# Mutating a minibinder against a bacterial ArsR family regulator

The binder covers a largely nonpolar patch of helices and adjoining loops on its target, a bacterial transcriptional regulator of the ArsR family.

Target sequence: MSTAARALPHPDLVDVDLPQVLFALSDPTRLHLVRELDAQGPLSVAQCQAAGGDVPKSTFSHHLRTLREAGLIWSIPDGRRRTIELRRDDVDHRFPGLLAAVLATGRGGATAPDLPDLTPAPSRSASTVRATS

Starting binder, 65 residues: MSREELIELLAEDLDELVELHRRYFRGEFTRRGRPTREYRRRYRRLIRIMTRAVEAFAERARAAA

The two are predicted to dock like this:
């Protein structure tokens, strides 16, 4: 039994295209989480979930996986906990200006970050769909 | 155009993309559980515009080096 959290795979950003990254950033919860990671630095999974609001645990796990697979975050074992970090240097090198734009979102309205409703698009068999939104 | 202006334009596009996806998740732009042609057209347009903006950033970064 390991006392540390398990290592997870992370893509090389050369293998990730911009449409995939933009899709990952197109969700209000994921966008907000990236902003929090930028502002606060590394966060535990619990802290990330708190920043995401009332999102169900399984939905939140999907959000972290989507961000990780897009190359936007590191999910790193840190003793018995897991630390989430923004891959700032990698993303800034691969997609200059993109993270700065994420930080600038929402400026048109001086509003607190929205807590998104991530209900999947209407489907009669959503529970059997491989990808959840 | 300044770096800050380009960032703001890209952020506006990203805000628009987020709003498009919010409408999609509320059931707009779907038919039989699939995205409509209208959704795909709007999504592809935004991706094209944003891709050009990111490429403009890349050009500015190379020119400044």
């Amino acid at each position: 039994m390991s006392t540390a959290a398990r290592a997870l795979p992370h893509p090389d950003l050369v293998d990730v295209d911009l449409p995939q990254v933009l899709f990952a950033l197109s969700d209000p919860t994921r966008l907000h989480l990236v902003r929090e990671l930028d502002a606060q630095g590394p966060l535990s999974v619990a802290q990330c979930q708190a920043a995401g609001g009332d999102v169900p645990k399984s939905t939140f796990s999907h959000h972290l996986r989507t961000l990780r697979e897009a190359g936007l975050i590191w999910s790193i074992p840190d003793g018995r906990r897991r630390t989430i970090e923004l891959r700032r240097d990698d993303v800034d090198h691969r997609f200059p200006g993109l993270l700065a734009a994420v930080l600038a979102t929402g400026r048109g309205g001086a509003t607190a970050p929205d807590l998104p409703d991530l209900t999947p698009a209407p489907s009669r068999s959503a529970s059997t769909v491989r990808a959840t939104s | 155009m300044s770096r800050e202006e380009l960032i703001e334009l890209l952020a506006e596009d990203l805000d628009e993309l987020v709003e498009l996806h919010r409408r999609y998740f509320r059931g707009e732009f779907t038919r039989r559980g699939r995205p409509t042609r209208e959704y795909r057209r709007r999504y592809r347009r935004l991706i094209r515009i944003m891709t050009r903006a990111v490429e403009a950033f890349a050009e500015r970064a190379r020119a400044a080096a």

Binder helix 1 lies across target residues Leu22 to Pro28 and Leu98 to Gly106, while helix 2 meets target Leu18, Pro19, Leu22 and Phe95 to Gly97. All structures and binding changes here are computed, not measured in experiments. Each design adds binder mutations to the running best, initially the starting sequence, and is compared with it.

## Design 1

R22H, F25K and Y43I together are predicted to be very harmful. Beforehand, binder Phe25 rests on target Pro120, while binder Arg22 and Tyr43 only graze the surface. Lysine may suit that proline less well than an aromatic ring, but the variant cannot be placed reliably, so the cause stays open.

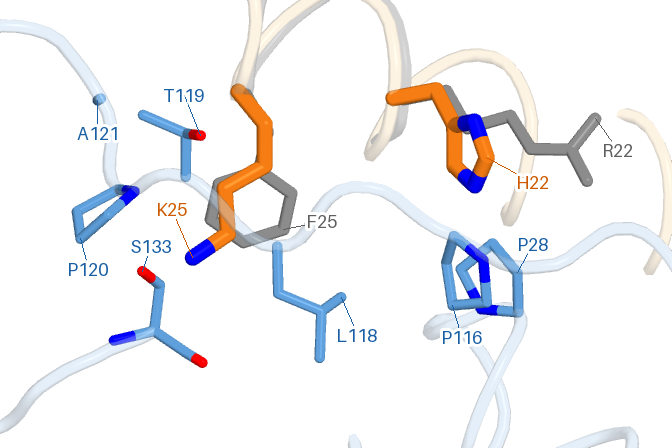
F25K and R22H, overlaid on the earlier pose near target Pro120 and Pro28, with old side chains gray, new ones orange and target residues blue. Here and below, any dashes link polar atoms that lie close in one sampled model; the text follows the consensus of the predictions, so the two can differ.

## Design 2

Combining A11V, Y43L and F57D is expected to reduce affinity sharply. In the running best, binder Ala11 nestles against target Ala101, Ala104 and Thr105, and binder Phe57 covers target Pro96 and Gly97. No dependable complex emerges afterward. Crowding by valine or a misplaced aspartate charge could be responsible.

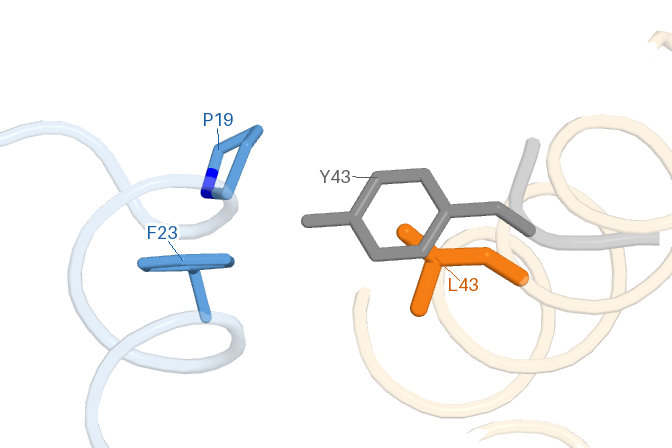
Y43L, overlaid on the earlier pose beside target Pro19 and Phe23.

## Design 3

E8Q, A11G and L14F are predicted to be harmless, but bring no gain and are not kept. Binder Phe14 retains target Leu25 and Val102, trading Thr105 for Ser26 and Leu31. Meanwhile, binder Gly11 makes only faint contact, and binder Val18 leaves target Pro28, so gains and losses may cancel.

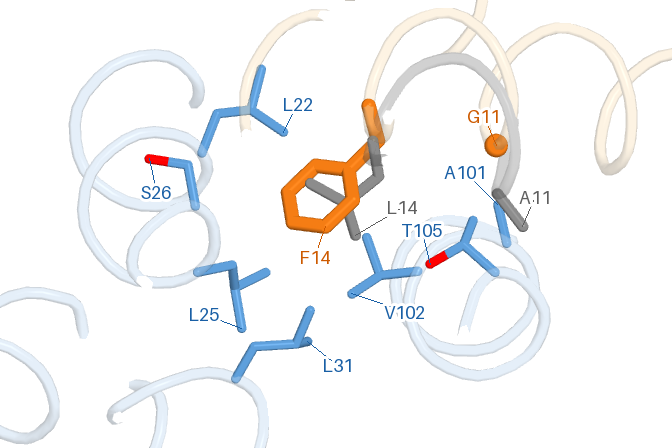
L14F and A11G among target Leu25, Ser26, Leu31, Ala101, Val102 and Thr105.

## Design 4

With R3W, G27H and V54M, expected affinity falls steeply. Of the original binder residues, only Val54 has steady partners, target Leu18 and Phe95. The longer methionine may fit poorly there, though the binder's position becomes uncertain and no mutation can be singled out.

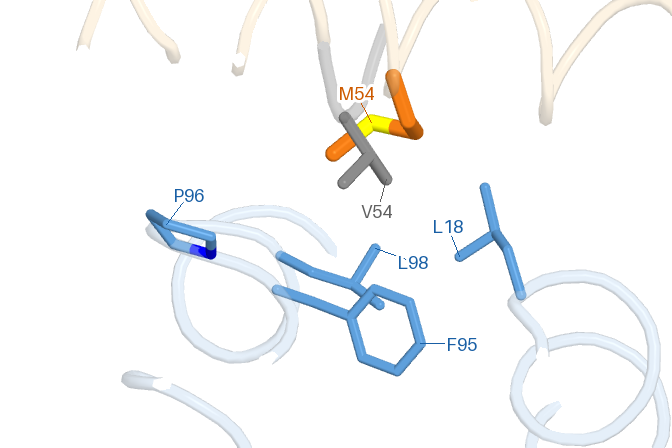
V54M beside target Leu18 and Phe95.

## Design 5

L10M, G27Y and F57Q are predicted to do considerable harm. Binder Leu10 originally sits against target Leu98 and Ala101, and binder Phe57 against target Pro96 and Gly97. Disturbing both neighboring nonpolar contacts may explain why no convincing binding arrangement remains.

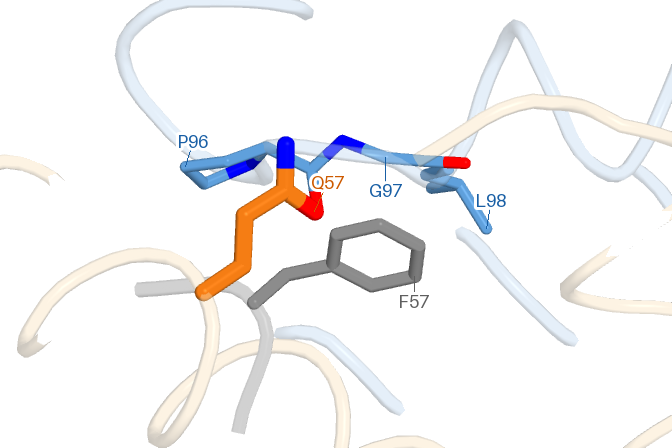
F57Q, overlaid on the earlier pose near target Pro96, Gly97 and Leu98.

## Design 6

I7V, E19D and I49R are expected to enhance affinity, and all three enter the running best. The binder shifts, and its Val7 meets target Gly97, Ala100 and Ala101, where isoleucine met only Ala100. Binder positions 19 and 49 have no lasting partners before or after, but indirect contributions remain possible.

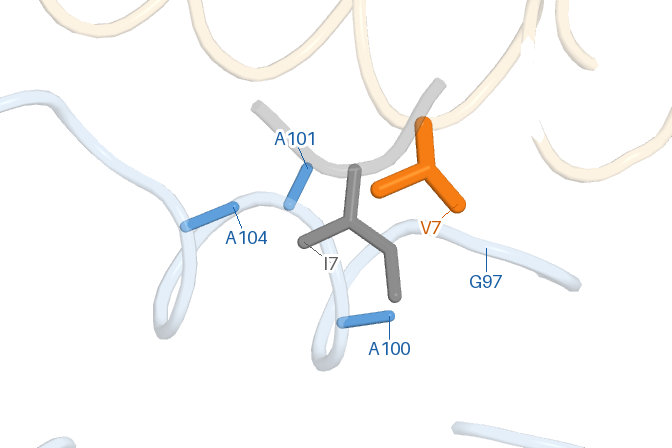
I7V against target Gly97, Ala100 and Ala101.

## Design 7

The set L17V, Y43E and M50W is predicted to be severely harmful. Binder Leu17 and Met50 both contact target Leu22 in the running best, and binder Tyr43 brushes target Phe23. Tryptophan's bulk or glutamate's charge might disrupt this nonpolar area, but the new complex is too uncertain to tell.

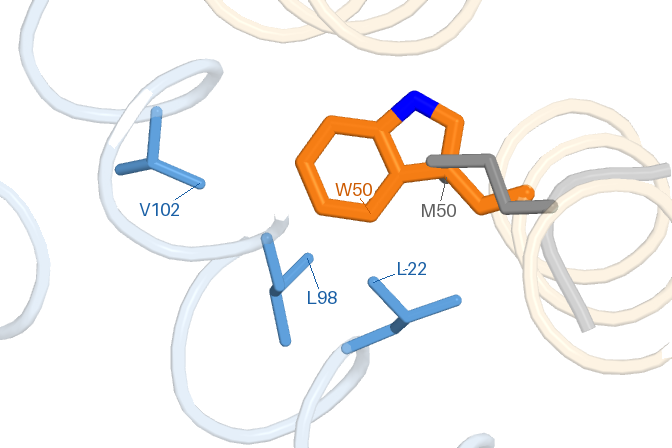
M50W near target Leu22, Leu98 and Val102.

## Design 8

F57L alone is predicted to be helpful and is carried forward. Binder residue 57 moves from target Pro96 to Gly97 as the binder resettles. Binder Ala61 takes over target Pro96, and binder Leu10 gains target Leu98. The smaller, still nonpolar leucine plausibly lets both helices fit better around this loop.

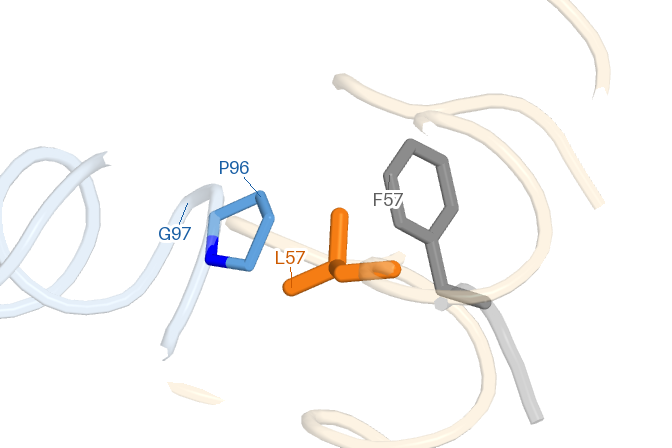
F57L beside target Pro96 and Gly97.

## Design 9

V7I, R22E and L57F are expected to reduce affinity greatly. Binder Glu22 forms a salt bridge with target Arg107, and binder Ile7 adds target Gly97. However, binder Phe57 returns to target Pro96, and binder Leu10, Asp15 and His21 lose their packing against target Leu98, Thr105 and Phe23, respectively. Undoing F57L probably contributes to the decline.

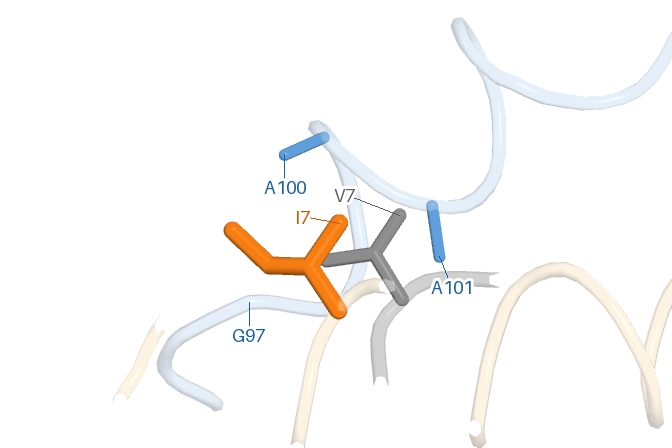
V7I near target Gly97, Ala100 and Ala101.

## Design 10

By itself, V7I leaves predicted affinity about the same, so valine stays. Either side chain contacts target Ala100 and Ala101, and binder Ala58 now reaches target Pro96. This tolerance suggests that the loss in design 9 involves its other two mutations.

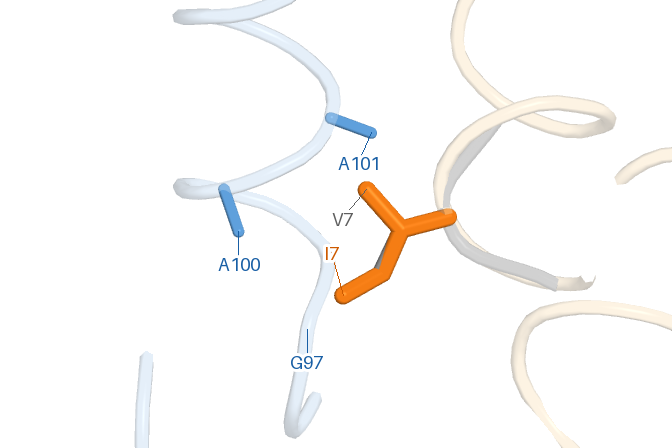
V7I by target Ala100 and Ala101, with the old binder superposed on the new pose.

## Design 11

A11R is predicted to be harmful. Arginine keeps alanine's partners, target Ala101 and Ala104, and adds Thr105, while the shifted binder brings its Leu57 onto target Pro96. The added contacts do not explain the loss; perhaps a long, charged side chain is costly in so close a fit.

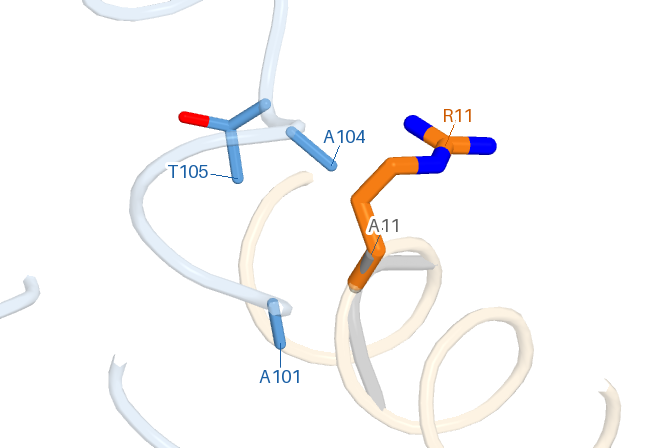
A11R by target Ala101, Ala104 and Thr105, with the old binder superposed on the new pose.

## Design 12

For L17E, the prediction is essentially no change, and leucine is retained. Both side chains lie against target Ser26. Binder His21 loses its hydrogen bond to that serine, while binder Leu14 gains target Ala101. Binder position 17 may be exposed enough to accommodate a charge.

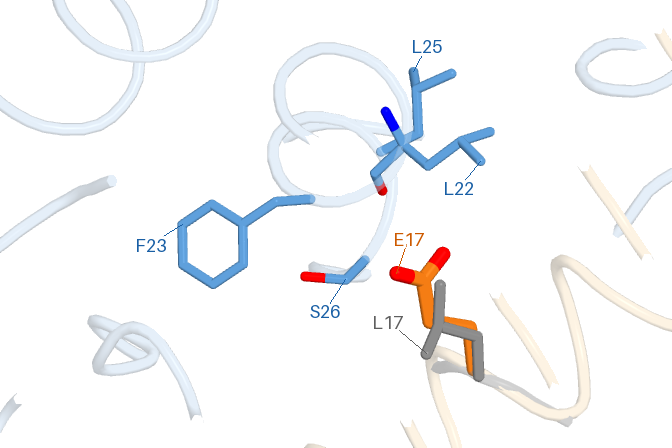
L17E by target Leu22 and Ser26, with the old binder superposed on the new pose.

## Design 13

M50Q is expected to reduce affinity substantially. Glutamine still touches target Leu22, but binder Leu14 loses target Leu25 and binder Ile47 loses target Pro19. Glutamine resembles methionine in size, so the likely problem is a polar amide facing a leucine side chain that offers no hydrogen bonds.

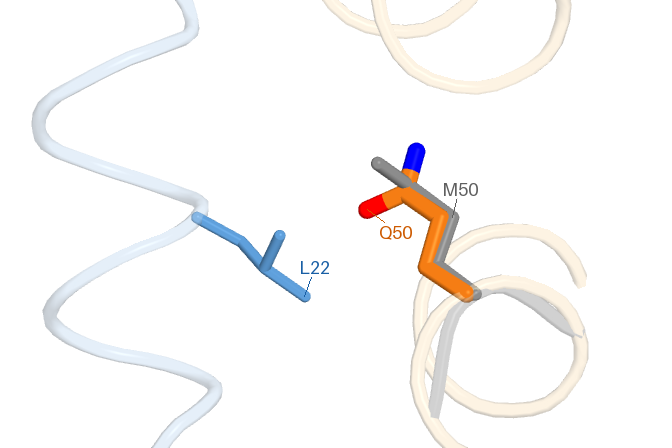
M50Q against target Leu22, with the old binder superposed on the new pose.

## Design 14

Together, L14N, V18Y and R22L are predicted to be highly harmful. Beforehand, binder Leu14 fits among target Leu25, Val102 and Thr105, and binder Val18 meets target Ser26 and Pro28. The variant has no trustworthy placement. Burying a polar asparagine or crowding the surface with tyrosine could each contribute.

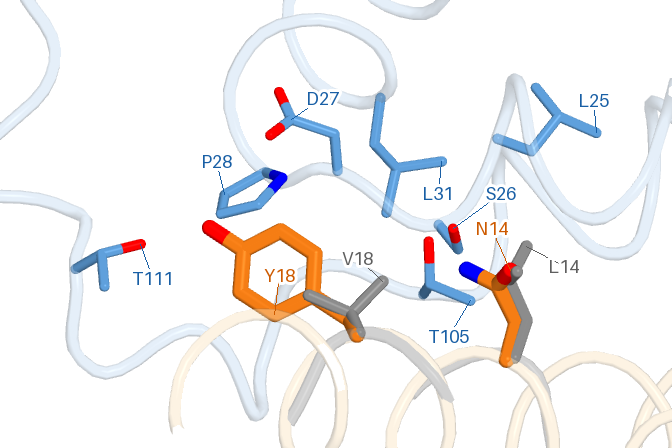
V18Y and L14N, overlaid on the earlier pose near target Leu25, Ser26, Pro28 and Thr105.

## Design 15

S2T, E12A and M50A are expected to enhance affinity and join the running best. Binder positions 2 and 12 still lack steady partners, while binder Ala50 keeps target Leu22. As the binder moves, its His21 switches a hydrogen bond from target Ser26 to Asp27, and its Leu14 trades target Leu25 for Ala101. A small nonpolar residue at binder position 50 may permit this, although M50A is not tested alone.

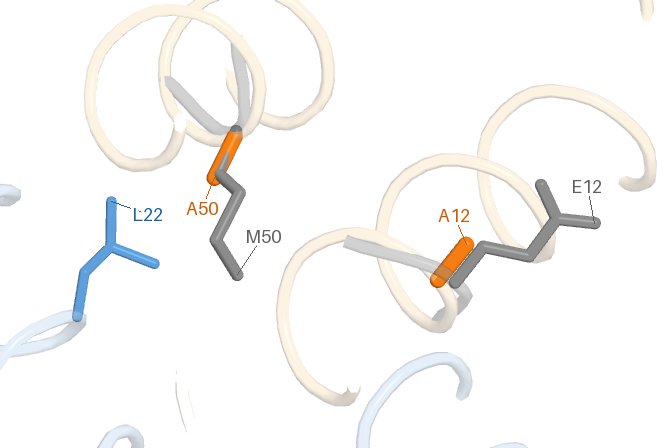
M50A and E12A with target Leu22, the old binder superposed on the new pose.

## Design 16

R22Q, E55D and R60I are predicted to be harmless, without benefit, and the running best stands. Binder Gln22 rests on target Pro28 as arginine does, and the other two positions make no lasting contact. Binder Val18 gains target Asp27 while binder His21 loses it, among exchanges that may balance out.

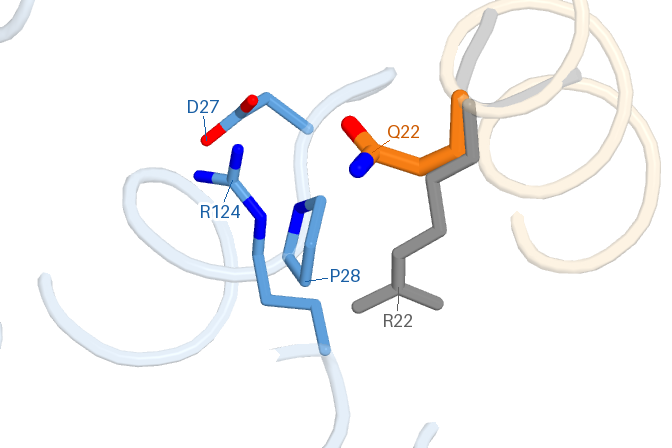
R22Q by target Asp27 and Pro28, with the old binder superposed on the new pose.

## The final design and what the target wants

Design 15 is the overall best, carrying S2T, I7V, E12A, E19D, I49R, M50A and F57L. It is predicted to bind far better than the start, with a confidently modelled interface.

Final sequence: MTREELVELLAADLDELVDLHRRYFRGEFTRRGRPTREYRRRYRRLIRRATRAVEALAERARAAA

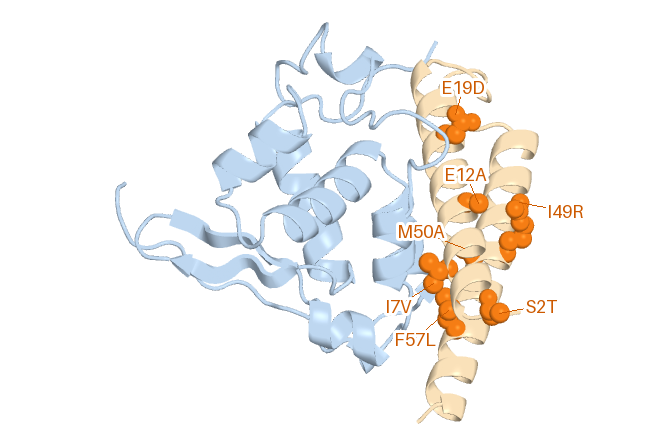
The final complex, with the target pale blue, the binder pale orange and side chains that differ from the start as orange spheres.

On binder helix 1, the predictions favor a nonpolar stripe facing target Leu98 to Thr105: valine or isoleucine at 7, leucine at 10, a small residue at 11 and a large hydrophobic one at 14. Binder Val18 extends the stripe to target Pro28. Polar links border it in the final model, though none is tested alone: binder Glu8 to target Arg107, binder Asp15 to the backbone of target Gly106, and binder His21 to target Asp27. Binder positions 17 and 22 tolerate some variation.

On helix 2, the predictions favor modestly sized nonpolar side chains: binder Ile47 and Ala50 on target Leu22, binder Val54 on target Leu18 and Phe95, and binder Leu57 on target Gly97.

Single mutations argue against arginine at binder position 11, glutamine at 50 and phenylalanine in place of leucine at 57. Extra bulk at 18, 50 or 54 and polar residues at 14 or 57 also look unfavorable in the predictions, though that evidence comes only from combined mutations.